Designing a minibinder against a Rikenellaceae 4Fe-4S dicluster protein

Our target is a 4Fe-4S dicluster protein from Rikenellaceae: MVKFGFTTRKDSMIMLDKADLSLRRTLISEYPEYQLCINCGACSAVCTAAQLTSFNIREVKLNIDRGQTVSLKNEIAKCMICGKCEMICPKNVSNRKIVLLINKHLQEQHG

We start from this minibinder of 85 residues: SYELDFMIEKMIITTKMFLKAKDKKAIIMYDAFKLMIDEMELLIKRMEKEGKDHKKLRKYKKNFRYFKRQAKKMEKIVKIIKQNQ

Modelled complex:
Amino acid sequence: MVKFGFTTRKDSMIMLDKADLSLRRTLISEYPEYQLCINCGACSAVCTAAQLTSFNIREVKLNIDRGQTVSLKNEIAKCMICGKCEMICPKNVSNRKIVLLINKHLQEQHG
Amino acid sequence: SYELDFMIEKMIITTKMFLKAKDKKAIIMYDAFKLMIDEMELLIKRMEKEGKDHKKLRKYKKNFRYFKRQAKKMEKIVKIIKQNQ
């Protein structure tokens, strides 16, 4: 019964928890409000980039929470960092700040 | 600064995309671009308070004036689009 609705393979769980959760920890350390997100999707609904591309900021954050960051650089490149989503966020979470921090962290790893 | 360099990159991309945008897409890009202008202004003012990197500050202010001119051009086009709705 414990396995219902879950991936139960040990290797799948290890992949999800591996080094990619370090980004989540870094984001929370630098911007604690990251944890206030209730995953309501209001941000994605108003997002200009989502109307022009396949960008979905709610999905980006969910993938970070899952430790899945392989395509992250390409996805955040679609964000215009305009700040519209912060104006609608019921918890006043700044996705612009989050994207800036992600991009900064990714550049520090490469450079 | 890092934030200003990133903002400039995004604003350049947006001006290029706006040239190809039609109707509703042009309106929403313009609305987003105005917010980007406001943020860029805040970042430049923050850098002025620090009183460092005067050469970079001049460059950022030059870019900011360019983007403000682009916003005025976008506004004219958006007004025409809204009049035809």

Every structure and every effect on binding here is a computed guess, presumably a reasonable one, and not a measurement.

1. Swapping lysine 10 to glutamate in the starting binder shifts predicted binding very unfavorably. Lys10, on the first helix, hydrogen bonds to the backbone of the target's Ala77 and Cys79 and rests against its Ile81. With glutamate, the binder has no reliable placement. Lysine can donate hydrogen bonds to backbone carbonyls and a charged glutamate cannot, which may explain the loss.

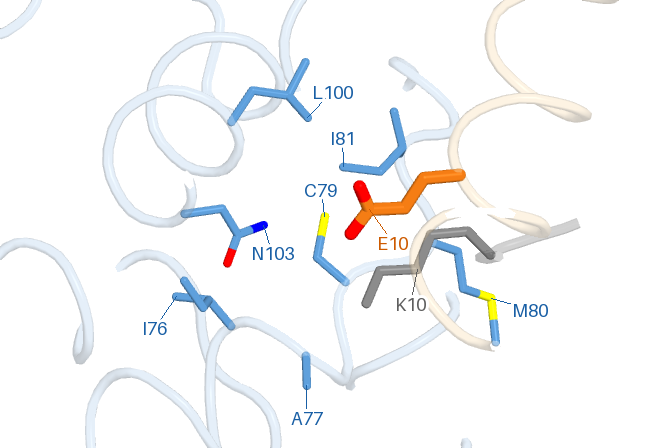
Lysine 10 to glutamate, with the old side chain in gray, the new one in orange, and target residues including Ala77, Cys79 and Ile81 in blue. Dashes in these pictures mark polar contacts in a single prediction; the text follows the consensus of the predictions, so the two can differ.

2. Changing lysine 25 to serine and methionine 29 to glutamine likely disfavors complex formation. Both original residues lie on the binder's second helix and touch the target's Leu52, while the mutant's docking is uncertain. Shorter or more polar side chains probably cover a leucine less well, but we cannot separate the two swaps.

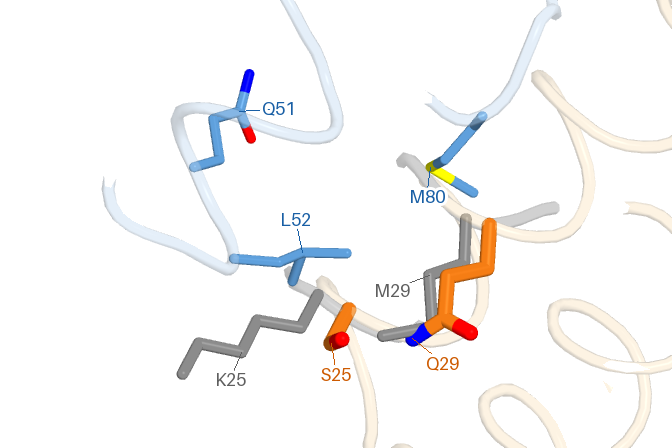
Lysine 25 to serine and methionine 29 to glutamine, with the target's Gln51, Leu52 and Met80.

3. As far as predicted binding goes, leucine 35 to alanine is highly detrimental. From the binder's second helix, Leu35 reaches the target's Cys82, Lys84 and Met87. No convincing complex emerges with alanine, whose lone methyl group presumably leaves this patch uncovered.

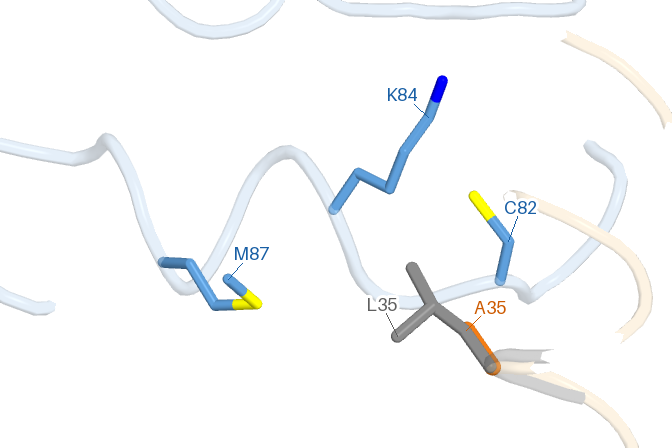
Leucine 35 to alanine, beside the target's Cys82, Lys84 and Met87.

4. With tyrosine 2 to phenylalanine and isoleucine 28 to leucine introduced, the modelled affinity holds about steady. Tyr2, at the start of the binder's first helix, hydrogen bonds to the target's Asn103 and to the backbone of its Leu100 and Lys104. Phenylalanine gives up those bonds and lies against target Asn103, Lys104 and Gln107. On the second helix, Ile28 touches target Thr48, Gln51 and Leu52, whereas leucine keeps only Gln51. The swaps could each be neutral, or they could cancel. We keep the starting design.

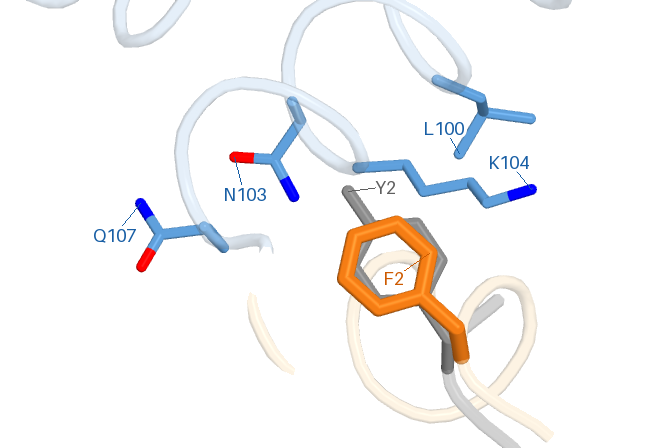
Tyrosine 2 to phenylalanine, with the target's Leu100, Asn103, Lys104 and Gln107.

5. Alanine 32 to isoleucine and glutamate 39 to serine, placed together in the best design so far, shift computed binding unfavorably. On the binder's second helix, Ala32 nestles among the target's Thr48, Met80 and Cys82, and Glu39 forms a salt bridge with the target's Arg96. The mutant cannot be placed with confidence. Isoleucine may crowd a tight spot, serine may be too short to meet the arginine, or both.

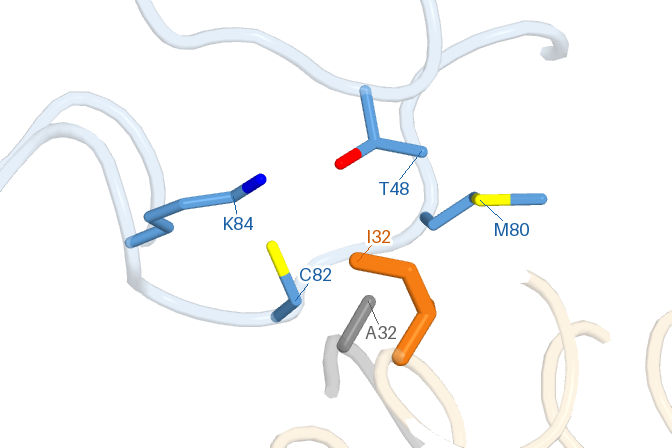
Alanine 32 to isoleucine, among the target's Thr48, Met80, Cys82 and Lys84.

6. Phenylalanine 6 to arginine likely disfavors complex formation, and strongly. Phe6, on the binder's first helix, sets its ring against the target's Ile81, Leu100 and Asn103. With arginine there is no clear bound arrangement, plausibly because a charge is costly to bury between an isoleucine and a leucine.

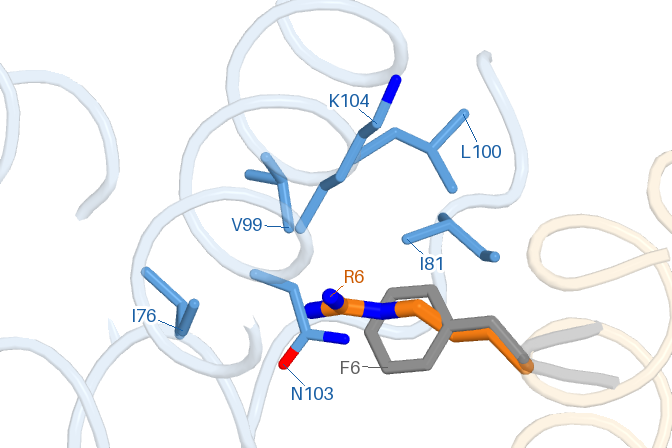
Phenylalanine 6 to arginine, overlaid on the earlier design's pose, with the target's Ile81, Leu100 and Asn103.

7. For binding the target, leucine 35 to valine is predicted to be very detrimental. The binder's leucine contacts target Cys82, Lys84 and Met87, but valine, like alanine, leaves the docking unresolved. Both replacements are nonpolar and shorter than leucine, so the position seems to need reach as well as hydrophobicity.

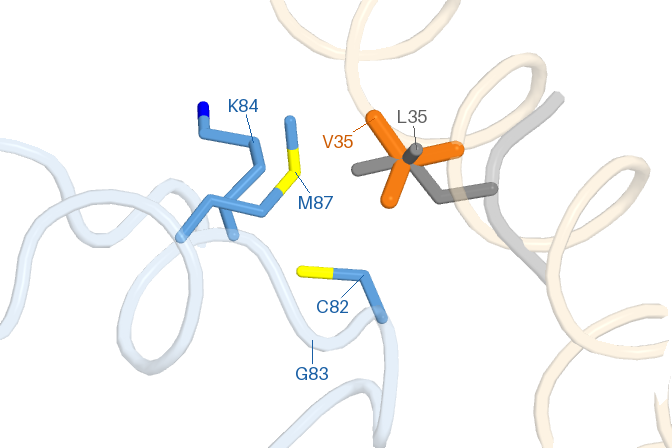
Leucine 35 to valine, near the target's Cys82, Lys84 and Met87.

8. With lysine 10 to serine and methionine 36 to phenylalanine introduced, the expected affinity falls sharply. The binder's Lys10 bonds to the backbone of target Ala77 and Cys79, while Met36, on its second helix, lies against target Met80 and Cys82. The mutant gives no trustworthy contacts. Serine may fall short of the backbone, and a rigid ring may fit worse than flexible methionine, but either swap could be responsible.

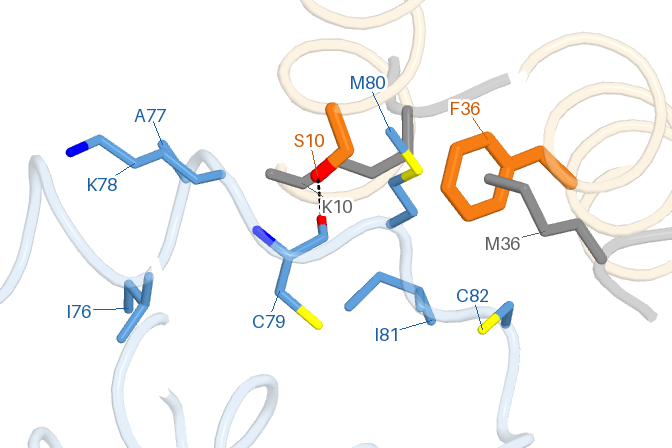
Lysine 10 to serine and methionine 36 to phenylalanine, along the target stretch from Ile76 to Cys82.

9. Threonine 14 to phenylalanine, placed in the best design so far, brings a large unfavorable shift in modelled binding. Thr14, on the binder's first helix, touches Met80 in a target loop. With phenylalanine the binder finds no definite position, which suggests too little room for a bulky ring.

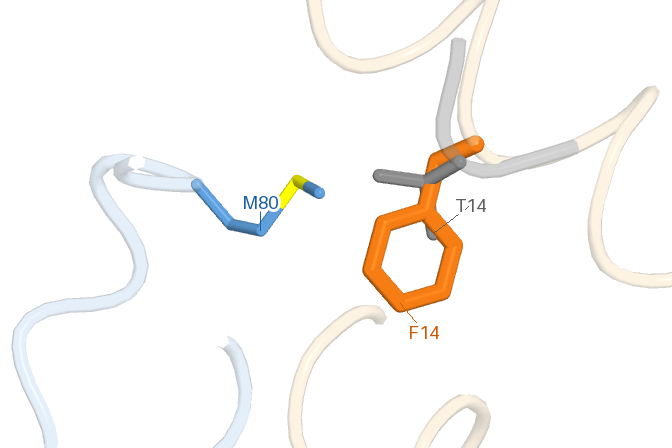
Threonine 14 to phenylalanine, next to the target's Met80.

10. Glutamate 39 to aspartate likely disfavors complex formation. The binder's Glu39 both leans on the target's Arg96 and pairs with its charge. Aspartate keeps the charge but is one methylene shorter, and the complex becomes uncertain. A negative charge alone is apparently not enough, and reach or nonpolar surface may matter. The starting design is still the best so far.

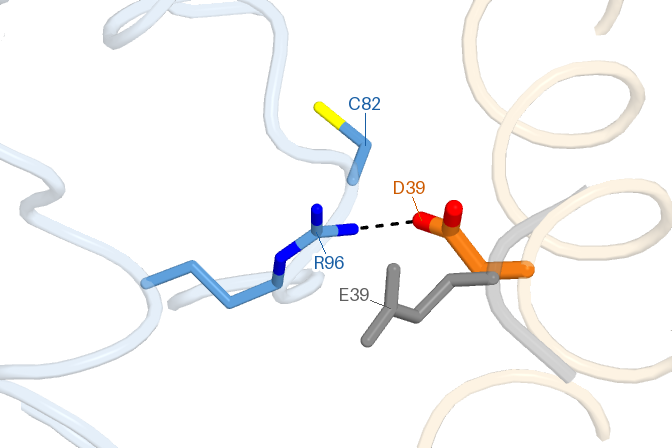
Glutamate 39 to aspartate, with the target's Cys82 and Arg96.

11. As far as predicted binding goes, phenylalanine 6 to tyrosine together with glutamate 39 to isoleucine is highly beneficial. The binder's Tyr6 keeps the ring's contacts with target Ile81, Leu100 and Asn103. Its Ile39 still rests on target Arg96, whose salt bridge passes to Glu3 on the binder's first helix. Meanwhile, binder Leu35 loses touch with target Cys82. Perhaps the arginine gains a better nonpolar neighbor while keeping a charged partner, though we cannot credit either swap alone. We carry both forward.

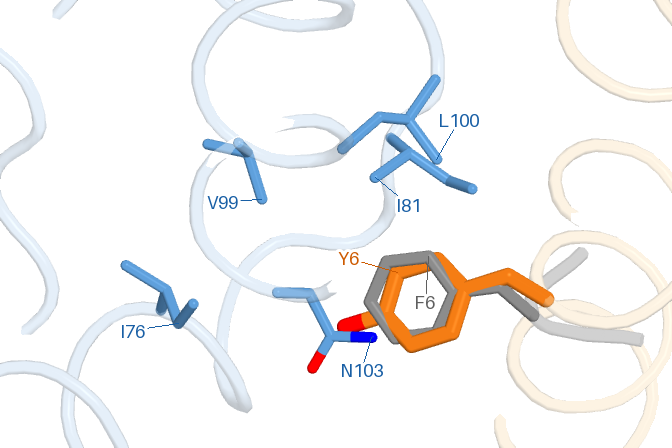
Phenylalanine 6 to tyrosine, with the target's Ile81, Leu100 and Asn103.

12. With isoleucine 28 to leucine introduced, the computed affinity rises. In the best design so far, Ile28 touches the target's Thr48 and Gln51, and leucine retains only Gln51. The contacts therefore do not explain the gain. Leucine generally suits a helix better than beta-branched isoleucine does, which might contribute. We keep this swap too.

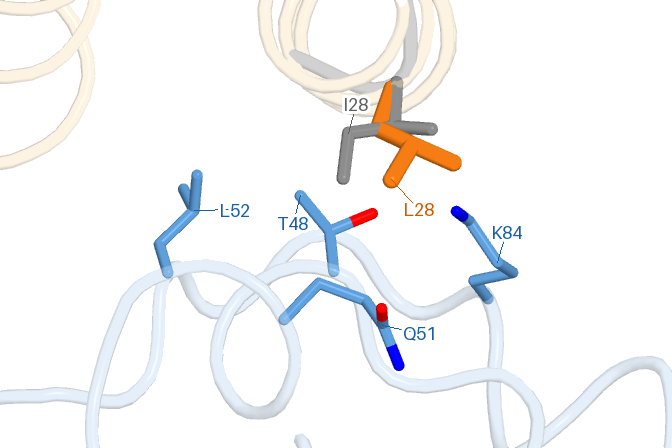
Isoleucine 28 to leucine, beside the target's Thr48, Gln51 and Leu52.

13. Tyrosine 2 to phenylalanine, placed alone in the best design so far, shifts predicted binding unfavorably. The new ring lies against the target's Asn103, Lys104 and Gln107, but tyrosine's hydrogen bonds to target Asn103 and the backbone of Leu100 and Lys104 are gone. The binder's Tyr6 picks up a bond to that asparagine, apparently without making up the difference. This suggests that the swaps in the fourth mutant offset each other, although the surrounding sequence differs. The binder keeps Tyr2.

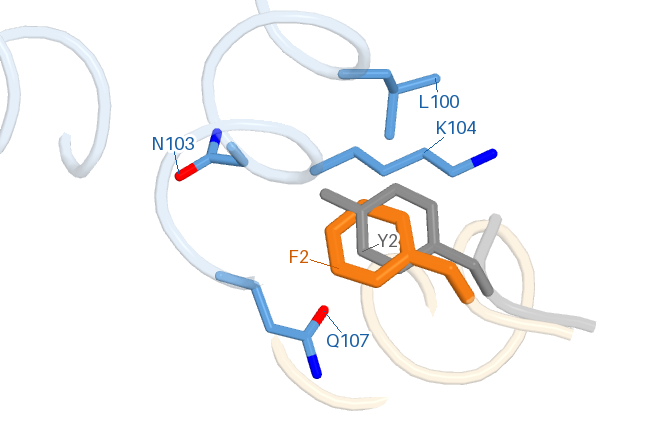
Tyrosine 2 to phenylalanine, near the target's Leu100, Asn103, Lys104 and Gln107.

14. Methionine 29 to isoleucine likely favors complex formation. Either side chain meets the target's Leu52, and elsewhere binder Met36 loses its contact with target Met80, so the contacts offer no clear reason. One possibility is that isoleucine covers the leucine while giving up less freedom of motion than methionine. Ile29 joins the best design so far.

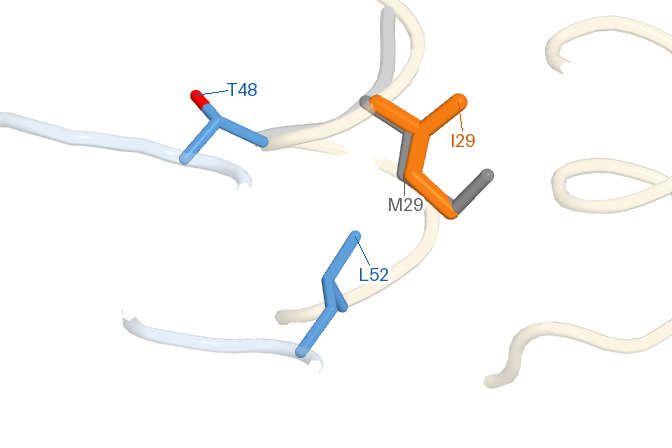
Methionine 29 to isoleucine, with the target's Thr48 and Leu52.

15. For binding the target, tyrosine 2 to arginine with leucine 28 to glutamate is expected to be severely detrimental. The binder's Tyr2 supplies ring contacts and hydrogen bonds around target Leu100, Asn103 and Lys104, and its Leu28 touches target Gln51. With both positions charged, no dependable complex appears. Losing the tyrosine is a plausible cause, given the result with phenylalanine, but the glutamate may share the blame. We keep neither swap.

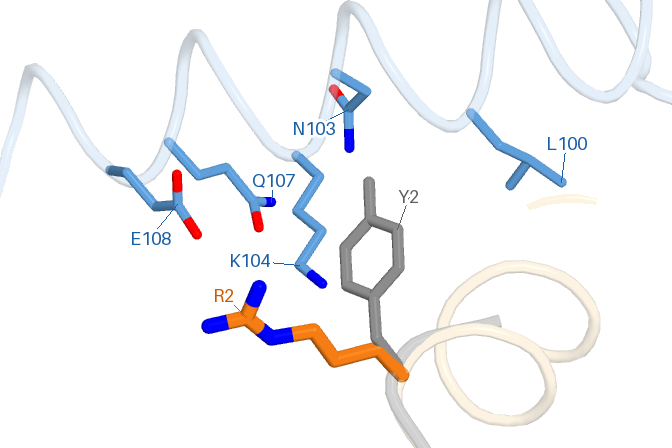
Tyrosine 2 to arginine, overlaid on the earlier design's pose, with the target's Leu100, Asn103, Lys104 and Gln107.

16. With methionine 17 to valine introduced, the predicted affinity stays about level. This position on the binder's first helix only grazes the target's Leu52 with either side chain, so it probably contributes little to the interface. The best design so far retains methionine.

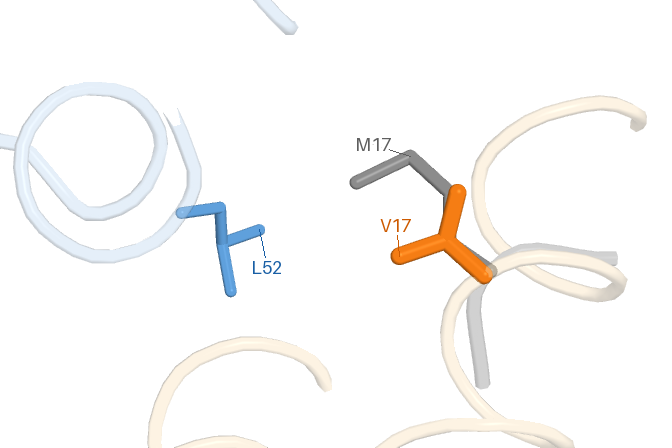
Methionine 17 to valine, near the target's Leu52.

17. Lysine 10 to serine, placed alone in the best design so far, shifts modelled binding very unfavorably. Serine still touches the target's Ile81, but it hydrogen bonds to the backbone of target Met80 in place of Ala77 and Cys79. The bond to target Asn103 also passes from the binder's Tyr2 to its Tyr6. Since both serine and glutamate fare badly here, lysine's length and positively charged tip probably matter. We keep the lysine.

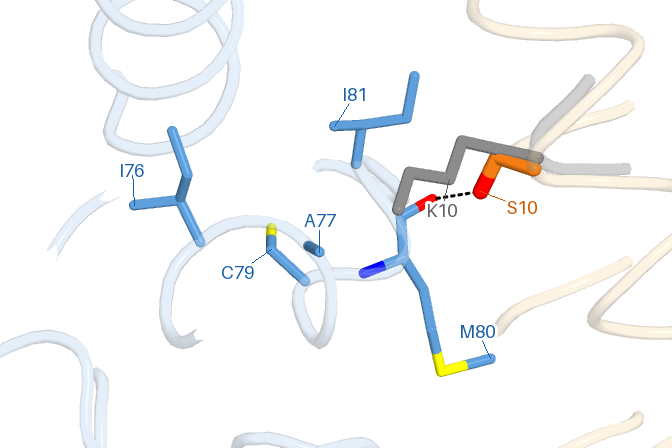
Lysine 10 to serine, with the target's Ala77, Cys79, Met80 and Ile81.

The best design overall comes from the fourteenth mutant and combines phenylalanine 6 to tyrosine, isoleucine 28 to leucine, methionine 29 to isoleucine and glutamate 39 to isoleucine. It is predicted to bind far better than the starting design, and its interface is modelled with confidence.

Here is its sequence: SYELDYMIEKMIITTKMFLKAKDKKAILIYDAFKLMIDIMELLIKRMEKEGKDHKKLRKYKKNFRYFKRQAKKMEKIVKIIKQNQ

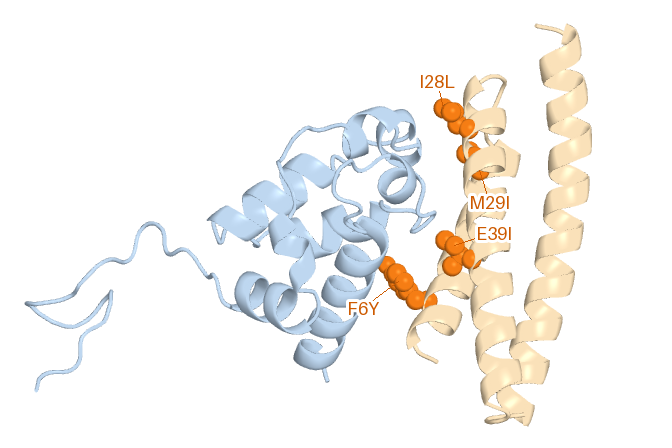
The whole final complex, with the target in pale blue, the binder in pale orange, and the side chains that differ from the start as orange spheres.

So what does this target want from a binder? On the first helix, the predictions favor lysine at position 10, reaching the backbone of target Ala77 and Cys79, and tyrosine at position 2, hydrogen bonding around target Leu100, Asn103 and Lys104. They also favor an aromatic ring at position 6, against target Ile81 and Leu100. The binder's Met7 touches that same isoleucine and its Glu3 pairs with target Arg96, though neither is tested by a swap.

On the second helix, the predictions favor mostly nonpolar side chains of particular shapes: leucine at 28 against target Gln51, isoleucine at 29 against target Leu52, and leucine at 35 reaching target Lys84 and Met87. Isoleucine at 39, against target Arg96, is favored in combination with tyrosine at 6. The binder's small Ala32 and flexible Met36 both meet target Cys82 and seem worth keeping, although that evidence comes only from paired swaps.

The predictions argue against replacing the binder's Lys10, removing the hydroxyl of its Tyr2 or shortening its Leu35, and against arginine at 6, a bulky ring at 14 or aspartate at 39. They also disfavor serine at 25 paired with glutamine at 29, and arginine at 2 paired with glutamate at 28.